# Building a Nanobody Interface on a Lysine-Rich Strand of RsmD

The target was RsmD, the bacterial enzyme that methylates guanine 966 of 16S ribosomal RNA. The site posed a mixed chemical problem. It combined a β-strand, whose backbone can pair with another strand, with greasy and aromatic side chains, several positively charged lysines and a nearby glutamate. A binder had to satisfy all of these at once.

The binder was a nanobody, a single antibody domain that reaches its target mainly through three loops, CDR1, CDR2 and CDR3. Both chains are numbered sequentially from their first residue, so the binder's numbers follow no antibody scheme.

Target sequence: MKKMRLTGGVARGRPIKTPKGKTTRPLLSRIRKSLFDVIGDEIQRSHFLDLYSGSGAVGIEALSRAAERVIFVEKDMVSVHTIKENLAFCNFSSRSKIWQKDVLSFLPYLLEKERFDFVFIAPPYYQGLQDRTLDIIERKNIGKTRIIVQHSPREKVNLNRKEIKLFKQRRYGDTILSFLDGSYAQQAHNSPFPLSS

Starting binder sequence: QVQLVESGGGLVQAGGSLRLSCAASGSIFSIENMGWYRQAPGKQRELVAVIIKDLPPLYADSVEGRSTISSDNAKNTVYLQLSSLKPEDTAVYYCNADISLDSSRLVVYDYWGQGTQVTVSS

Co-folded model of the target and the binder:
């Protein structure tokens, strides 16, 4: 997968750099387009969390499609610099923040202080990271949030959960996108006020 | 070019107290979070206490009630006072800070000290 381009919104067609020297599983442009076709107009003015961001392609696509704000969490410094460059090239830096942090250690803190309309989860495959990330999200009972998980069809991911409910899946060869909804949370956490923006 | 330097570790008796300090130096625009983690042999690194800018400090359950984190913002320094020390508190204690390097605050970078050994004898 040599070329990555934004597929919609104000920056449609602009190239996205990928981190050099990384063995990654980037989300192909056709799959990313399909993701945002499913999300539809709900992306507009939304707050979007891009976890394990890599190049930032998914979060940057959200910005191009008029998300209000995107937060990127990525621990690898080469990837962090790549996201920064891609945001600058697209002129999206002012609606963005990049945390150079490990997702599992940082996400519990982040979810106490910020609320999101969408959370995208795309960790390296075959390390149980999808489940560990979903465990944190479910424990935090984040209310009305749409969660999208990228995973391999050959990796067991526990999608039969109590506080967040699977409502859609799309398979693209060796990639599955699973869509979960937190709106069925029985002890919904009240969100008394936004912490940022 | 940012550097975090811990001090105050060493050997202490169970039931005793210690005070760790960590100073951040270098080209720093702002510090968002600053505090302490620890790692015992064979265990994962865990939070001890952190000062979050404009919020009350956060403490791990294992040290709540016997720890106080404080700061001297003029010196970019945080202090951790631990009392009623137990052998279970034996670990390498690491300073951690989340730092913005310029006024855009676009990237918040994760910095760590080299660690200081705390050993609690019975």
């Amino acid at each position: 997968m040599k070329k990555m381009r934004l597929t919609g919104g104000v920056a449609r067609g602009r190239p996205i750099k990928t981190p050099k020297g990384k063995t990654t599983r980037p989300l192909l442009s056709r799959i990313r387009k399909s993701l945002f076709d499913v999300i539809g107009d709900e992306i507009q003015r939304s707050h979007f969390l891009d976890l394990y961001s890599g190049s930032g392609a998914v979060g940057i696509e959200a910005l191009s499609r008029a998300a209000e704000r995107v937060i990127f969490v990525e621990k690898d410094m080469v990837s962090v610099h790549t996201i920064k460059e891609n945001l600058a090239f697209c002129n999206f830096s002012s609606r963005s923040k990049i945390w150079q942090k490990d997702v599992l250690s940082f996400l519990p803190y982040l979810l106490e202080k910020e609320r999101f309309d969408f959370v995208f989860i795309a960790p390296p495959y075959y390390q149980g990271l999808q489940d560990r990330t979903l465990d944190i999200i479910e424990r935090k009972n984040i209310g009305k949030t749409r969660i999208i998980v990228q995973h391999s069809p050959r990796e067991k991911v526990n999608l039969n959960r109590k506080e967040i409910k699977l409502f859609k899946q799309r398979r693209y060869g060796d990639t599955i996108l699973s869509f979960l909804d937190g709106s069925y949370a029985q002890q919904a956490h009240n969100s008394p006020f936004p912490l940022s923006s | 070019q940012v550097q975090l330097v811990e001090s105050g570790g060493g050997l202490v008796q169970a039931g005793g107290s210690l005070r760790l300090s960590c100073a951040a130096s270098g080209s720093i625009f702002s510090i968002e979070n600053m505090g302490w983690y620890r790692q015992a042999p064979g265990k994962q690194r865990e939070l001890v206490a952190v000062i979050i800018k404009d919020l009350p400090p956060l403490y791990a359950d294992s040290v709540e009630g016997r720890s106080t984190i404080s700061s001297d913002n003029a010196k970019n320094t945080v202090y951790l006072q631990l009392s009623s020390l137990k052998p279970e508190d034996t670990a390498v204690y690491y300073c951690n800070a989340d730092i913005s390097l310029d006024s855009s605050r676009l990237v918040v970078y994760d910095y760590w000290g080299q660690g200081t050994q705390v050993t609690v004898s019975s």

Every structure and every verdict on binding below was computed, the verdicts coming from a predicted score for the interface; nothing was measured.

In the starting model, CDR3 did most of the work. Binder L106 and V108 paired backbone to backbone with the target strand at I98 and Q100, while binder D98 and D110 formed salt bridges with target K101. In CDR2, I52 packed on target Y109 and L55 on target K113. In CDR1, E32 lay against target W99. Each step below changed the working design, meaning the best version so far.

## Step 1: D102I

Binder D102, in CDR3, sat at the margin of the interface, making only slight contact with target K84. The mutation replaced its acidic side chain with a greasy, branched one.

The binding call for D102I was a predicted loss, and the starting design remained the working design. I102 had no lasting contact with the target. An acid near a lysine is favorable, and losing that attraction may have contributed.

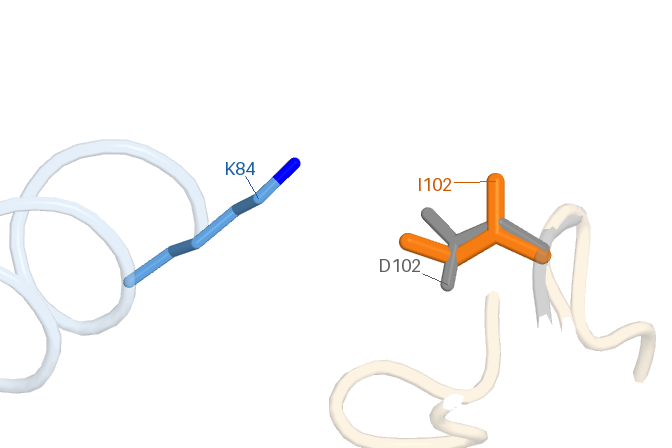
Close-up of D102I beside target K84, with the old side chain in gray, the new one in orange and the target in blue. Throughout, dashed lines are the polar contacts of just the one model drawn; the description keeps to bonds found in a majority of the models.

## Step 2: K53E and D54G

These neighbors lie in CDR2, and neither K53 nor D54 touched the target steadily. Together the mutations turned a positive side chain negative and removed a negative one.

The annotation for the pair was affinity-enhancing, as a prediction, and both mutations were carried forward. E53 now came near target K113, G54 still made no steady contact, and binder E32 gained a salt bridge with target K97. An acid suits a lysine neighbor better than another lysine does, which may explain part of the gain, though the two mutations were not separated.

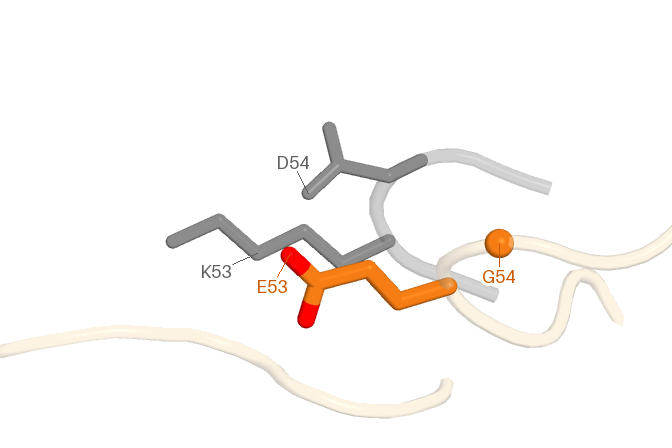
Close-up of K53E and D54G, with no target residue near enough to be drawn.

## Step 3: D98N and L106F

Both positions are in CDR3. D98 packed on target W99 and K101 and formed a salt bridge with K101. L106 packed on target S93, S96 and I98 while its backbone paired with I98. The mutations made the first side chain neutral and the second aromatic.

Probably, the double mutation left the binder holding the target less tightly, so it was set aside. N98 kept its packing and hydrogen-bonded to K101, and F106 reached further, to K84 and L87, with its backbone pairing intact. Elsewhere, however, binder E32 lost its salt bridge with K97 and V107 its packing on V80. The loss of that E32 charge pair may have outweighed the extra aromatic contact.

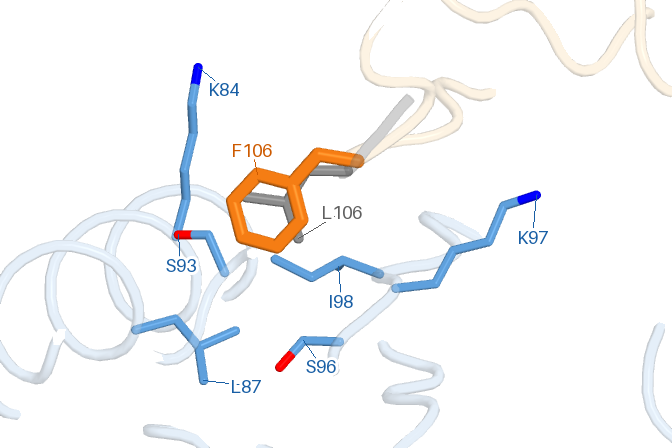
Close-up of L106F among target residues K84, L87, S93, S96, K97 and I98.

## Step 4: L58P and R105W

L58, in CDR2, packed on target Y109. R105, in CDR3, made a glancing contact with target K97. One mutation introduced a rigid proline, the other a large aromatic ring.

Against the working design, this variant lost on predicted affinity and was not kept. P58 still packed on Y109, and W105 still only grazed K97. The contacts do not explain the result, nor do they show which mutation mattered.

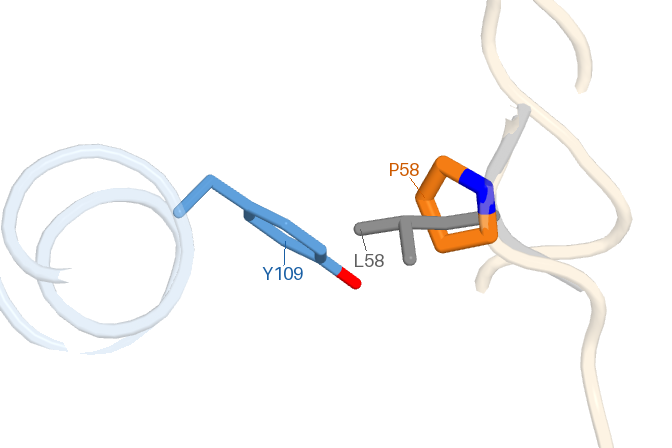
Close-up of L58P beside target Y109.

## Step 5: L58K

This step returned to L58 alone, again starting from leucine packed on target Y109. Lysine kept a long carbon chain but added a positive charge at its end.

For the binder in complex with the target, L58K was predicted to be an affinity-enhancing change, and it joined the working design. K58 still packed on Y109 and also formed a salt bridge with target E112. The backbone of E53 gained a hydrogen bond to K113, while V107 no longer packed on V80. The new pairing of opposite charges is the likeliest reason for the gain.

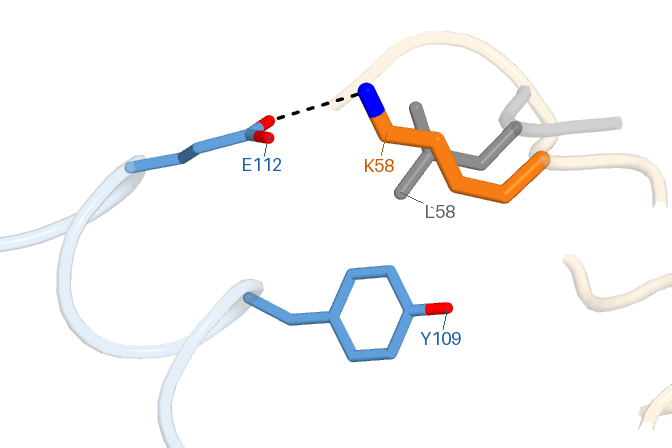
Close-up of L58K beside target Y109 and E112.

## Step 6: R105G

R105 in CDR3 still made only slight contact with target K97. Glycine removed its side chain entirely.

R105G was expected to weaken the complex with the target, and by a large margin; the working design stood. G105 remained just as marginally in contact with K97. So large a predicted effect from so small a change in contact is left unexplained by the interface.

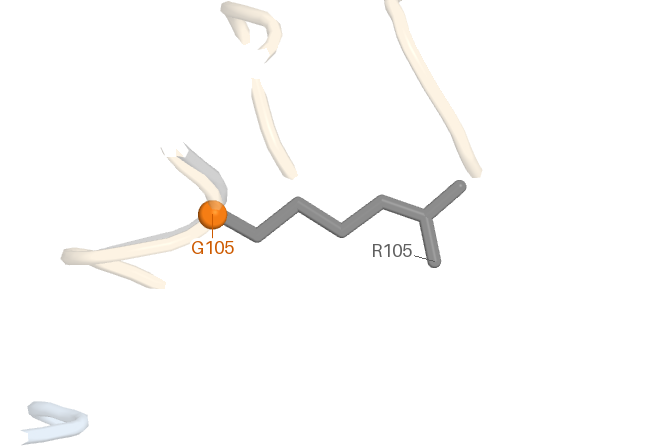
Close-up of R105G, with no target residue near enough to be drawn.

## Step 7: L106I and V107W

These adjacent CDR3 residues faced the target strand. L106 packed on S93, S96 and I98 and paired with I98 through its backbone; V107 packed on K84 and I98. The first mutation moved a branch in a greasy side chain, and the second replaced a small side chain with a very large one.

The binding call for the pair was a large predicted loss, and neither was adopted. The model could not place this variant reliably, so no new contacts can be described. Tryptophan's bulk may have been hard to fit at 107, but the two mutations were never separated.

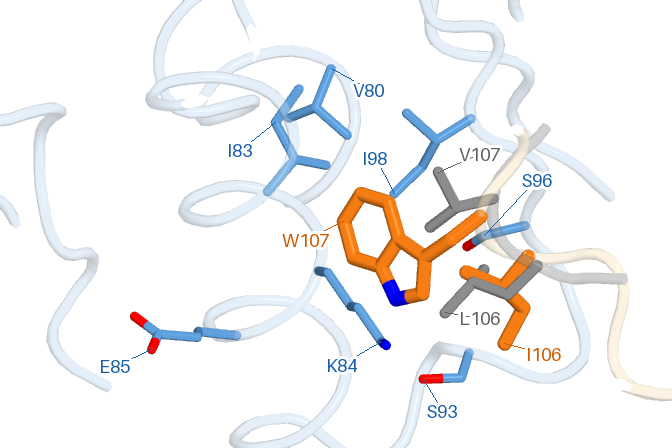
Close-up of L106I and V107W, laid onto the earlier design's pose, near target K84, S93, S96 and I98.

## Step 8: N33D

N33, in CDR1, lay lightly against target W99 and F106. Aspartate is almost the same size as asparagine but carries a negative charge.

The annotation for N33D was strongly affinity-reducing, again a prediction, and N33 was retained. D33 touched only W99, and lightly. Binder L47 gained packing on target Y109, but E53 lost its backbone hydrogen bond to K113 and L55 its packing on E112. A charge placed against an aromatic surface may have been poorly accommodated.

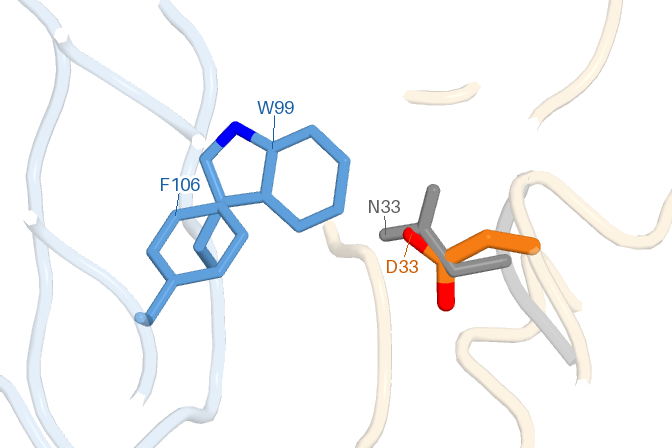
Close-up of N33D beside target W99 and F106.

## Step 9: L55Y and L106Y

L55, in CDR2, packed on target E112 and K113. L106, in CDR3, held its place against S93, S96 and I98, with its backbone paired to I98. Both leucines became tyrosine, which is larger, aromatic and partly polar.

Probably, the double mutation left the binder holding the target far less tightly, and the working design was unchanged. No reliable placement emerged, so the fate of each contact is unknown. The added size may have been a problem at one site or both.

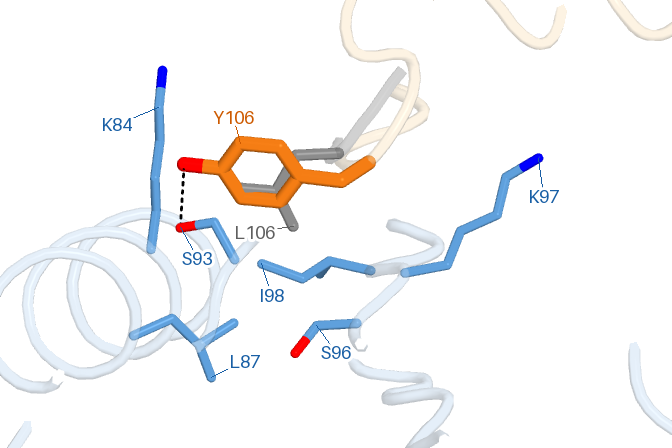
Close-up of L106Y among target residues K84, L87, S93, S96, K97 and I98.

## Step 10: D98Y

In the working design, D98 of CDR3 packed on target K101 and formed a salt bridge with it. Tyrosine exchanged that compact acid for a bulky aromatic side chain.

Against the working design, D98Y lost heavily on predicted affinity and was discarded. The modelled complex was again too uncertain to read contacts from. Tyrosine's bulk may not have fitted there.

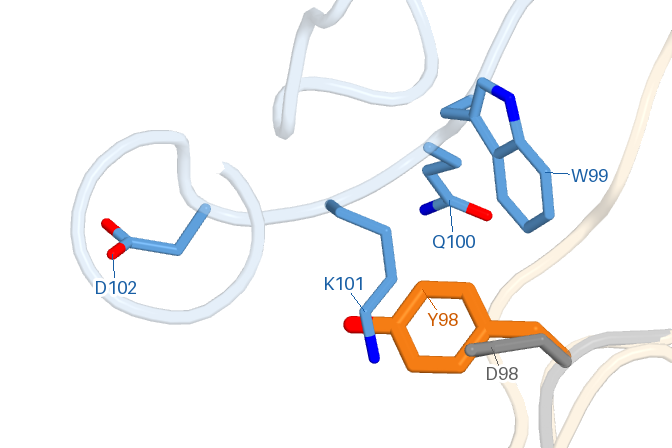
Close-up of D98Y, laid onto the earlier design's pose, near target W99, Q100, K101 and D102.

## Step 11: F29Y and D98G

F29, in CDR1, had no steady contact with the target, and tyrosine added a hydroxyl group to its ring. D98 still packed on and salt-bridged target K101; glycine took away both its charge and its side chain.

For the binder in complex with the target, this pair was predicted to be an affinity-enhancing change, and both mutations entered the working design. Y29 remained out of contact and G98 only brushed K101. Binder N33 gained a hydrogen bond to K101 and L47 packed on target Y109, although R105 now sat close to the like-charged K97. With D110 still salt-bridged to K101, the charge at 98 may have been dispensable, but the pair was not tested apart.

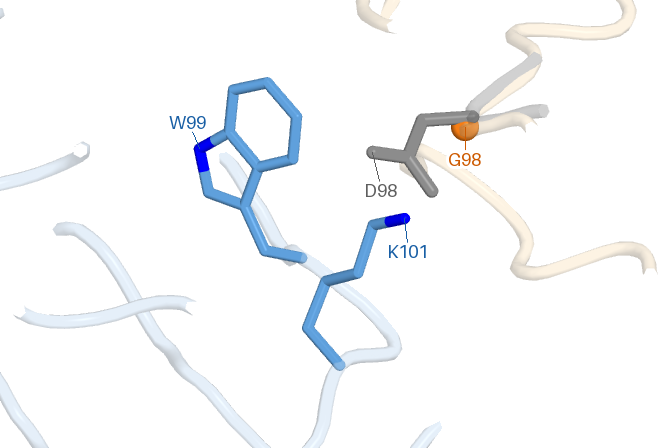
Close-up of D98G beside target W99 and K101.

## Step 12: G98A and D110V

Both residues are in CDR3. G98 slightly touched target K101. D110 packed on Q100 and K101, formed a salt bridge with K101, and hydrogen-bonded to Q100 through its backbone. The mutations added a methyl group at 98 and exchanged an acid for a greasy side chain at 110.

The double mutation was expected to weaken the complex with the target greatly, so neither part was kept. The model gave no trustworthy placement. Valine cannot form a salt bridge with K101, a plausible contributor, though alanine's share is unknown.

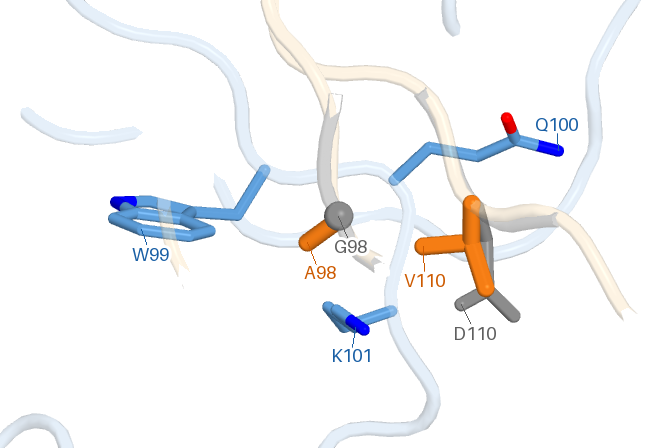
Close-up of G98A and D110V, laid onto the earlier design's pose, near target W99, Q100 and K101.

## Step 13: R105S and D110Y

R105 lay near the like-charged target K97, while D110 kept the contacts with Q100 and K101 just described. Serine removed the positive charge at 105, and tyrosine replaced the acid at 110.

The binding call for this pair was a large predicted loss, and the working design held. The backbone of S105 hydrogen-bonded to K97. Y110 packed on W99, Q100 and K101 and kept its backbone bond to Q100, but not the salt bridge. V50 gained packing on target Y109 and V107 on V80, while N33 lost its bond to K101 and L47 its packing on Y109. Loss of the D110 charge pair is one likely cause.

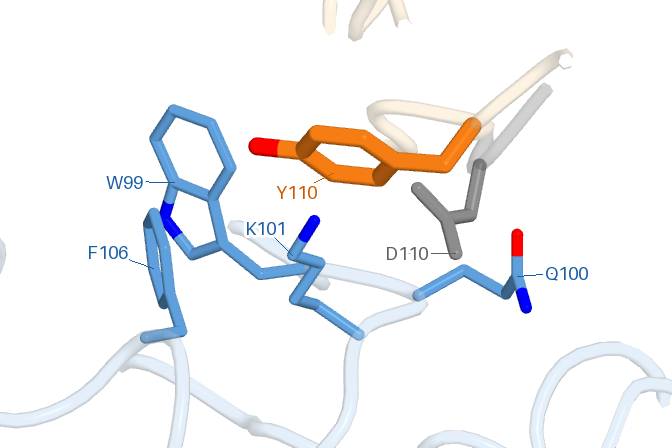
Close-up of D110Y near target W99, Q100, K101 and F106.

## Step 14: A97S and Y109L

In CDR3, A97 lightly touched target K101, and the binder's own Y109 packed on target M77. Serine added a small polar group; leucine replaced an aromatic ring with a smaller greasy side chain.

The annotation for the pair was strongly affinity-reducing, as a prediction, and both were dropped. S97 behaved much as A97 had. L109 packed on Q100 instead of M77, and V50 gained packing on target Y109. Losing the aromatic contact with M77 may have mattered, but the mutations were not separated.

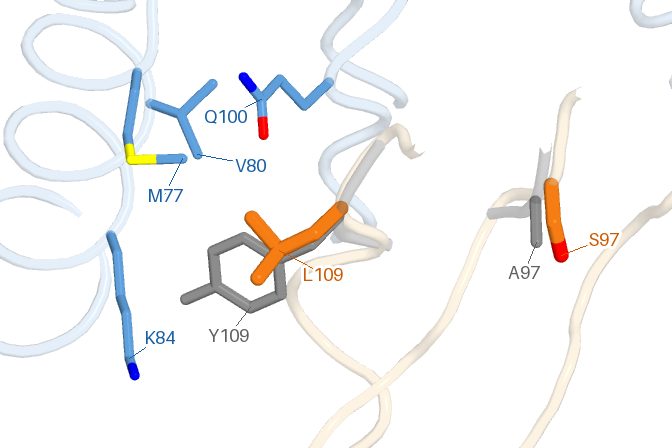
Close-up of A97S and Y109L near target M77, V80, K84 and Q100.

## Step 15: N96R and L106E

N96, in CDR3, hydrogen-bonded to target K101, and L106 kept its packing on S93, S96 and I98 and its backbone pairing. The mutations put a positive charge at 96 and a negative one at 106.

Probably, this variant bound the target far less tightly, and it was rejected. Its pose was too uncertain to interpret. Arginine near K101 would bring like charges together, a possible reason, but the effect of glutamate cannot be separated from it.

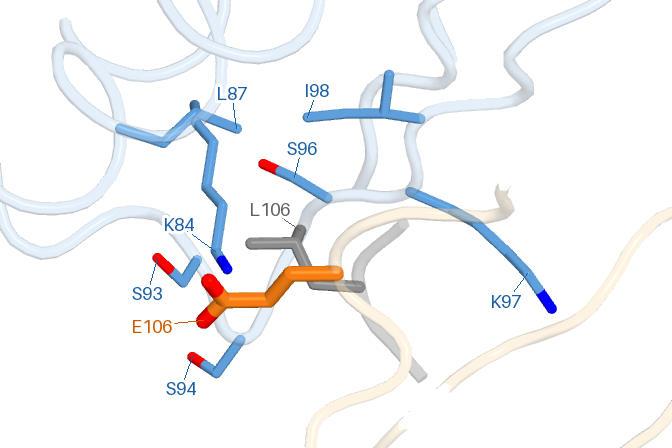
Close-up of L106E, laid onto the earlier design's pose, near target K84, S93, S96 and I98.

## Step 16: K58F and L106Y

K58, in CDR2, packed on target Y109 and salt-bridged E112. L106 again packed on S93, S96 and I98 beside its backbone pairing. Both mutations introduced aromatic rings.

Against the working design, the pair lost on predicted affinity, so K58 and L106 stayed. F58 packed on Y109 and E112, and Y106 on K84, S93 and I98 with its backbone pairing preserved. V50 also gained packing on Y109. Loss of the K58 salt bridge is a reasonable partial explanation.

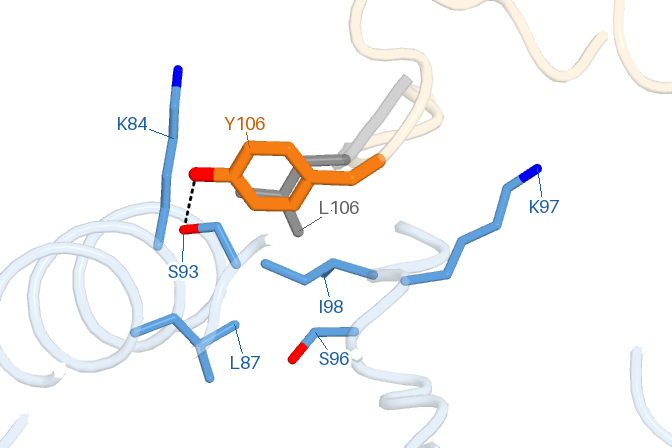
Close-up of L106Y among target residues K84, L87, S93, S96, K97 and I98.

## The final design

The best design was therefore the one reached at step 11, carrying F29Y, K53E, D54G, L58K and D98G. Its predicted binding was far better than that of the start.

Final binder sequence: QVQLVESGGGLVQAGGSLRLSCAASGSIYSIENMGWYRQAPGKQRELVAVIIEGLPPKYADSVEGRSTISSDNAKNTVYLQLSSLKPEDTAVYYCNAGISLDSSRLVVYDYWGQGTQVTVSS

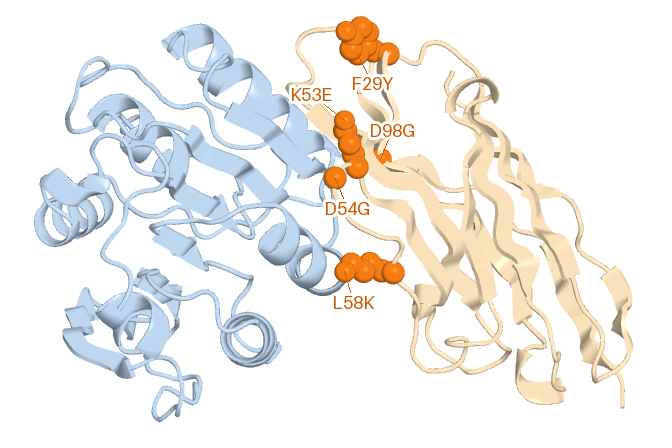
The whole final complex, with the target in pale blue, the binder in pale orange and the side chains that differ from the start as orange spheres.

## What this target wants from a binder

The predictions favored a CDR3 that pairs with the target strand through the backbones of L106 and V108. Leucine was the best residue tried at 106: isoleucine, phenylalanine, tyrosine and glutamate all appeared in losing variants, though always with a second mutation. V107 packed beside it, and the one larger replacement, tryptophan, also failed in company.

Around this core, charge had to match its surroundings. The clearest case was position 58, where lysine facing E112 improved on leucine by itself. An acid at 110 suited K101, and both variants without it fared much worse, again alongside other changes. E32 paired with K97, and an acid at 53 near K113 belonged to a favorable pair. Yet more negative charge was not always better: N33D alone was strongly unfavorable, so a neutral asparagine is the safer choice there.

Position 98 favored glycine, though that gain came with F29Y; tyrosine there was strongly unfavorable by itself. R105 deserves caution: glycine was greatly disfavored even though arginine made little useful contact. Overall, the predictions favor keeping the strand pairing and greasy core, matching charges to K97, K101, E112 and K113, and avoiding bulk at 98. These remain computed preferences, not demonstrated binding.